The DprA winged helix domain-containing protein from Nitrospirota posed a problem of mixed chemistry. Its site set aromatic and aliphatic side chains among acids, bases and hydroxyls, so an antibody Fv had to cover greasy surfaces while leaving the neighbouring polar groups a partner or access to water.

Target: MTRHAAAKLLAIVQERRQIQLEELLSSLPELTWNQVFSLVDELSRRDVIHVQRRGFDYELRVASLPP

Starting Fv: VH: EVQLVESGGGLVQPGGSLRLSCAASGFTFSYFIMNWVRQAPGKGLEWVGEINIKSRGYTTHYAESVKGRFTISRDDSKNSLYLQMNSLKTEDTAVYYCARLDSGGGLFGRYYDYNAPWGQGTTVTVSS VL: DIVMTQTPLSLSVTPGQPASISCKSSQSLYLRLFGNFLNWVLQKPGQSPQRLIYEASKRDSGVPDRFSGSGSGTDFTLKISRVEAEDVGVYYCMQLLNPYTFGQGTKLEIK

All structures and effects described here were predicted by models, and none was tested by experiment. Antibody residues are marked HC (heavy chain) or LC (light chain) and numbered sequentially along each chain; unmarked residues are the target's. The starting Fv was the first running best.

## Mutant 1: serine and arginine

HC G109->S replaced a CDR-H3 glycine that grazed F56, and LC F34->R replaced a CDR-L1 ring nestled among L21, F37, V40 and Y58. A large loss was predicted. No reliable complex emerged, though a charge would plausibly be costly in that hydrophobic cluster.

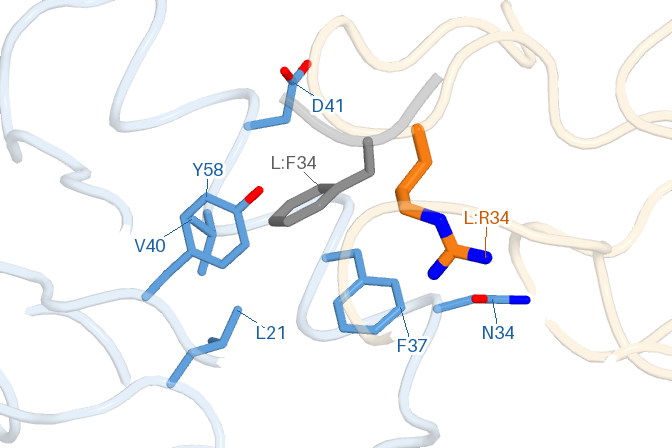
LC F34->R near L21, F37, V40 and Y58, with the old side chain gray, the new one orange and target residues blue. In every panel, a dashed line is a polar contact in that particular model; the discussion ignores those that don't recur across predictions.

## Mutant 2: glutamate and histidine

HC G109->E changed the same glycine, while LC L97->H changed a CDR-L3 leucine that brushed N34, Q35 and S38. The pair brought a large predicted gain and became the running best. HC E109 formed a salt bridge with R53, LC H97 hydrogen-bonded to S38, and LC Y100 acquired a hydrogen bond to W33. Turning marginal contacts into polar pairings probably helped, but neither mutation was isolated.

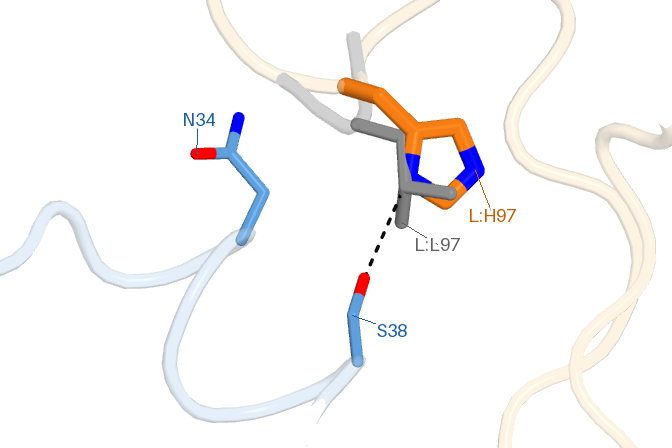
LC L97->H beside N34 and S38.

## Mutant 3: either side of L21

HC L107->Q altered a leucine lying against L21, F37 and D57, and LC F34->L altered the ring that shared L21 and F37 with it. The result was a large predicted loss, with no dependable binding geometry. A polar amide and a smaller side chain may together have covered this patch poorly.

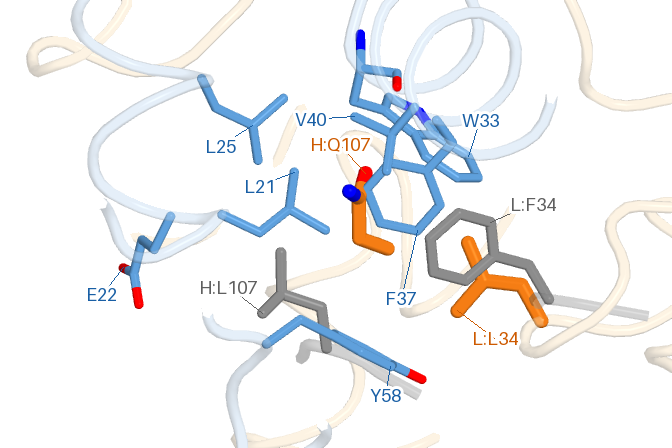
HC L107->Q and LC F34->L, overlaid on the earlier design's pose near L21, F37, V40 and Y58.

## Mutant 4: tryptophan and lysine

HC L107->W enlarged that leucine, and HC R110->K exchanged an arginine that paired with E22 and rested on F56. The prediction was essentially unchanged, so neither was kept. The tryptophan met F37 and Y58, while lysine preserved both arginine contacts. Keeping a hydrophobe and a cation apparently sufficed.

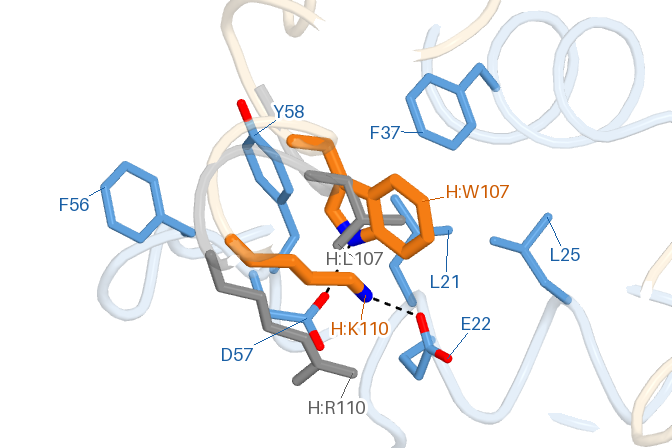
HC L107->W and HC R110->K among E22, F37, F56 and Y58.

## Mutant 5: proline and lysine

HC G106->P replaced a glycine that skimmed R53 and F56, and HC R110->K was tried again beside E22 and F56. A predicted gain carried both into the running best. Proline lay against R53, F56 and Y58, and lysine held the salt bridge. The proline ring may have added contact surface and stiffened the loop, although it was never tried alone.

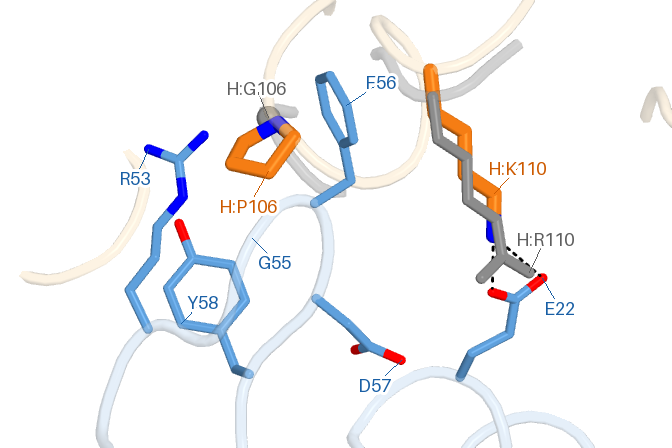
HC G106->P and HC R110->K with E22, R53, F56 and Y58.

## Mutant 6: glutamine and lysine

HC P106->Q took that proline from R53, F56 and Y58. LC R32->K replaced an arginine that hydrogen-bonded to S44, leaned on R45 and bound D41 through its own backbone. Together they produced a large predicted loss. Glutamine no longer reached F56, and lysine kept only the backbone bond, suggesting that charge alone could not reproduce arginine's contacts here.

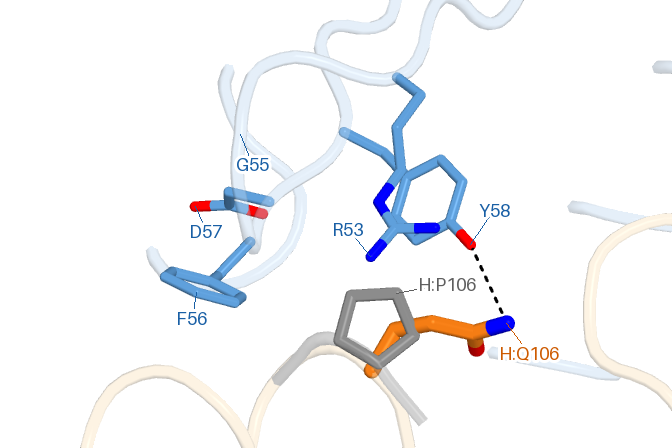
HC P106->Q near R53, F56 and Y58.

## Mutant 7: a pair of valines

HC K110->V removed the lysine touching E22 and F56, and LC F34->V removed the ring among L21, F37, V40 and Y58. The predicted loss was large, and the Fv could not be placed with confidence. Valine offered neither the charge of one nor the reach of the other, so either could have been responsible.

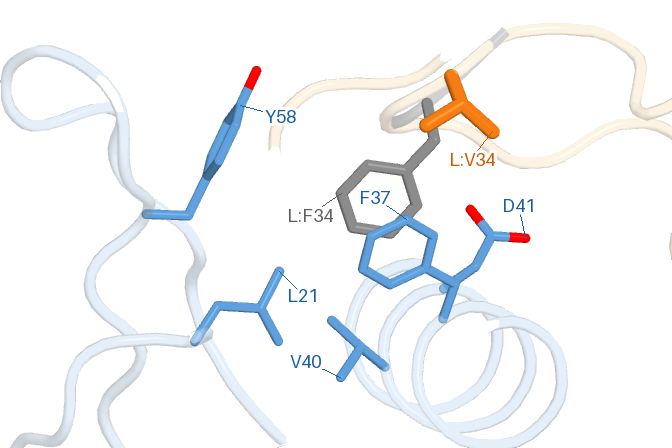
LC F34->V amid L21, F37, V40 and Y58.

## Mutant 8: aromatics in CDR-H1 and CDR-H2

HC I33->W enlarged a residue resting on the target's W33, and HC E50->Y replaced one in faint contact with T32 and W33. A large predicted loss followed. The new rings met W33 and T32 respectively, but contacts from HC S103 to W33 and HC K110 to F56 disappeared. The extra bulk may have shifted the fit.

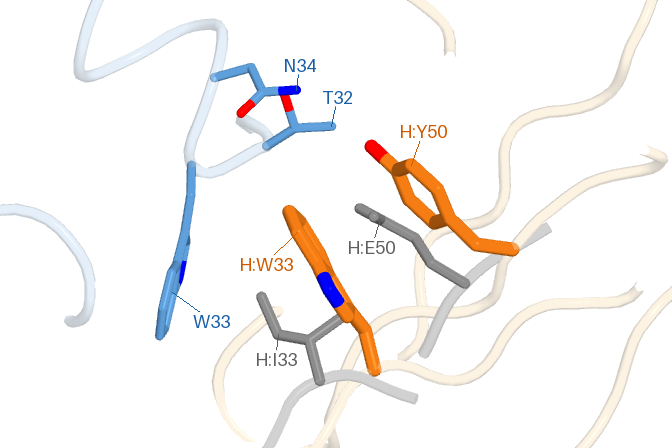
HC I33->W and HC E50->Y beside target T32, W33 and N34.

## Mutant 9: leucine and asparagine

HC F108->L changed a ring that touched W33, while LC R32->N shortened the partner of D41, S44 and R45. This mutant suffered a large predicted loss. Leucine found no lasting contact, and asparagine retained D41 and R45 but missed S44. Both replacements may have been too short.

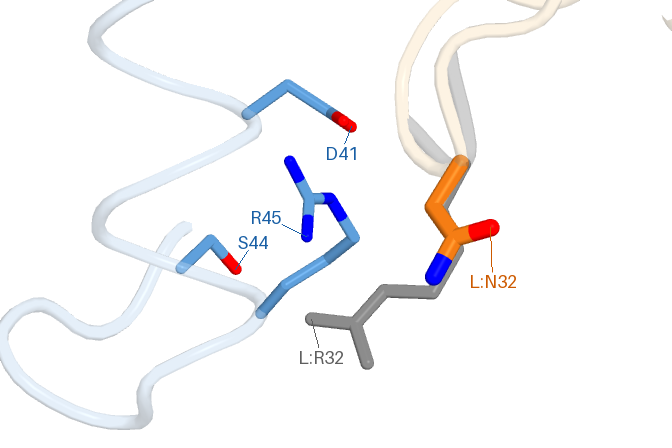
LC R32->N with D41, S44 and R45.

## Mutant 10: leucine and tyrosine

HC S55->L altered a CDR-H2 serine that scarcely reached S26, and LC R32->Y again replaced the arginine at S44. The model predicted a large loss. Leucine remained peripheral, while tyrosine kept D41 and R45 without bonding to S44. Those missing bonds, common to all the LC R32 replacements, were a likely cause, although HC I33 also left W33.

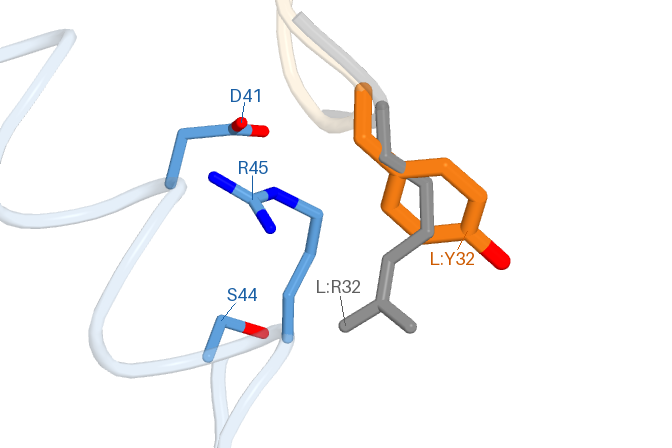
LC R32->Y alongside D41, S44 and R45.

## Mutant 11: exchanging polarity in CDR-H3

HC S103->L replaced a serine against W33. HC L107->N replaced the leucine on L21, F37 and D57, whose backbone bonded to that of F56. The outcome was a large predicted loss. HC L103 still touched W33, but HC N107 contacted only E22. As with glutamine, an amide seemed ill suited to this hydrophobic position.

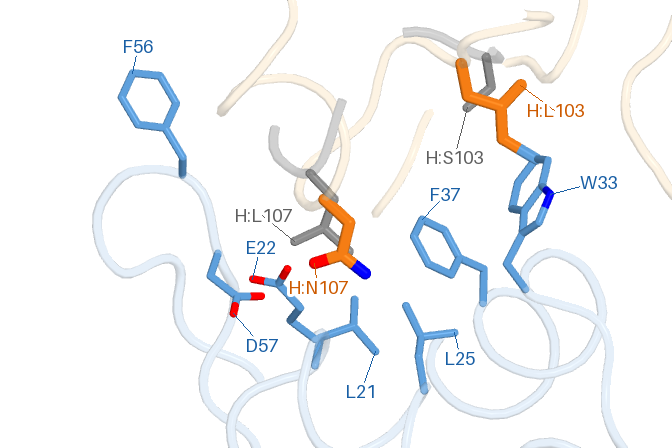
HC L107->N and HC S103->L around L21, E22, W33, F37 and F56.

## Mutant 12: arginine and proline

HC S103->R changed the same serine on W33, and LC Y100->P removed a hydrogen bond to that tryptophan. They gave a large predicted loss. Arginine only grazed N34 and F37, proline made no stable contact, and LC F37 also parted from W33. Uncovering the indole was a plausible cost.

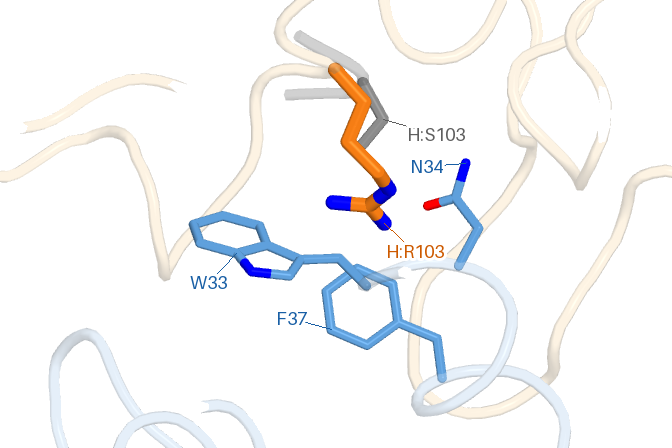
HC S103->R near target W33, N34 and F37.

## Mutant 13: asparagine and valine

HC F108->N and LC L96->V both altered residues resting on W33, the latter also bonded through its backbone to N34. Here the predicted loss was large. The N34 bond survived, but neither new side chain held W33, and HC S103, LC F37 and LC Y100 lost their contacts with it too. The residues around this ring appeared to support one another.

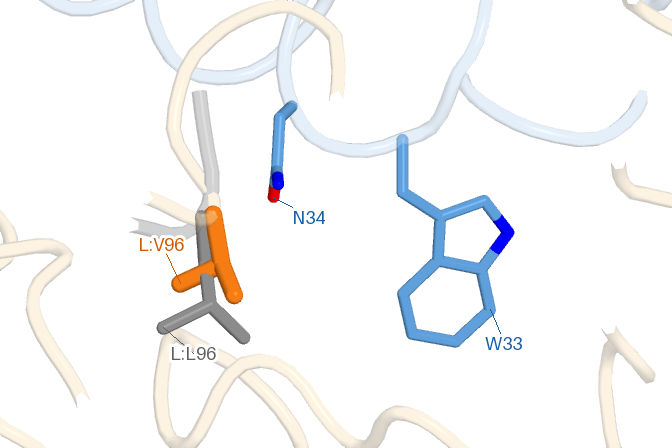
LC L96->V beside W33 and N34.

## Mutant 14: arginine and tyrosine

HC G57->R replaced a CDR-H2 glycine with no persistent contact, and HC S103->Y replaced the serine on W33. This pair yielded a predicted gain and became the running best. Arginine reached P29, while tyrosine spanned W33 and F37. A flat ring may have suited these aromatics better than leucine or arginine had, though each was tried with a different second mutation.

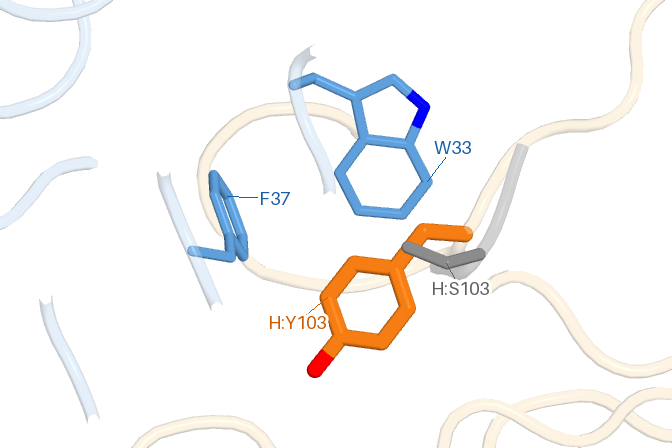
HC S103->Y with target W33 and F37.

## Mutant 15: isoleucine and lysine

LC L33->I reshaped a leucine touching V40, D41, S44 and V51, and LC Y100->K replaced the tyrosine bonded to W33. A large loss was predicted. Isoleucine kept most contacts, trading S44 for Y58, whereas lysine found no steady partner. Losing the W33 bond, as with proline, seemed the likelier reason.

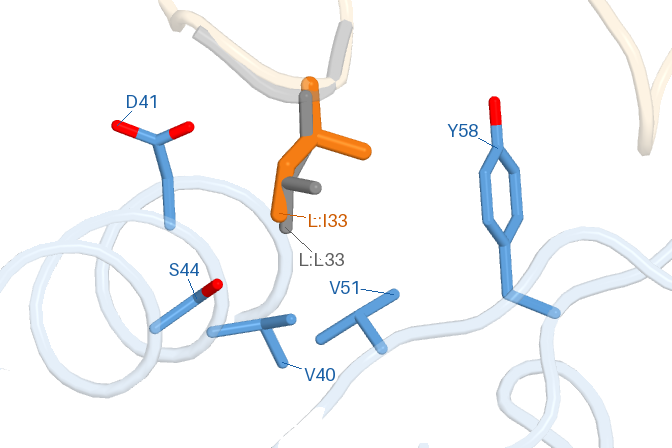
LC L33->I among V40, D41, S44, V51 and Y58.

## What the site asked of a binder

Mutant 14 was the overall best, with a confidently modelled interface and a large predicted gain over the start. It carried HC G57->R, HC S103->Y, HC G106->P, HC G109->E, HC R110->K and LC L97->H.

Final Fv: VH: EVQLVESGGGLVQPGGSLRLSCAASGFTFSYFIMNWVRQAPGKGLEWVGEINIKSRRYTTHYAESVKGRFTISRDDSKNSLYLQMNSLKTEDTAVYYCARLDYGGPLFEKYYDYNAPWGQGTTVTVSS VL: DIVMTQTPLSLSVTPGQPASISCKSSQSLYLRLFGNFLNWVLQKPGQSPQRLIYEASKRDSGVPDRFSGSGSGTDFTLKISRVEAEDVGVYYCMQLHNPYTFGQGTKLEIK

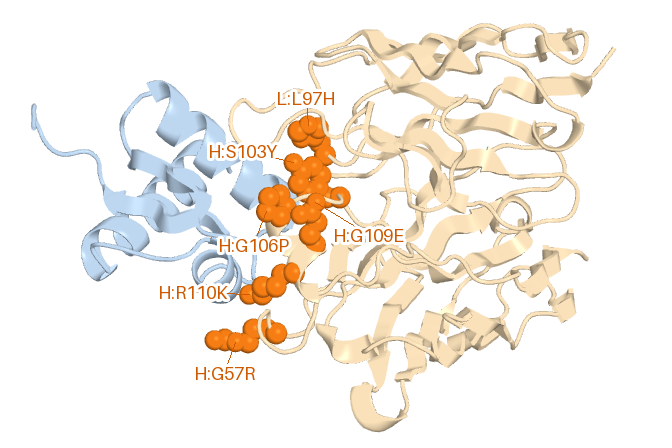
The final complex, with the target pale blue, the Fv pale orange and side chains changed from the start as orange spheres.

Because mutations came in pairs, preferences at single positions remained inferences. The polar pairings of mutant 2 were especially uncertain: in the final model HC E109 rested on F56 instead of bridging to R53, and LC H97 was no longer among the main contacts.

The predictions favored a hydrophobic centre, with phenylalanine at LC 34 and a large nonpolar residue at HC 107 covering the patch around L21, F37 and Y58. They favored enclosing W33 with aromatics at HC 103 and HC 108, aliphatic residues at HC 33 and LC 96, and a hydrogen-bonding tyrosine at LC 100. Around these, they favored proline at HC 106 against F56, either cation at HC 110 for E22, and arginine at LC 32 for S44. They disfavored designs that put charges or amides on the hydrophobic patch, shrank LC F34 or HC F108, or crowded HC 33 and HC 50 with large rings.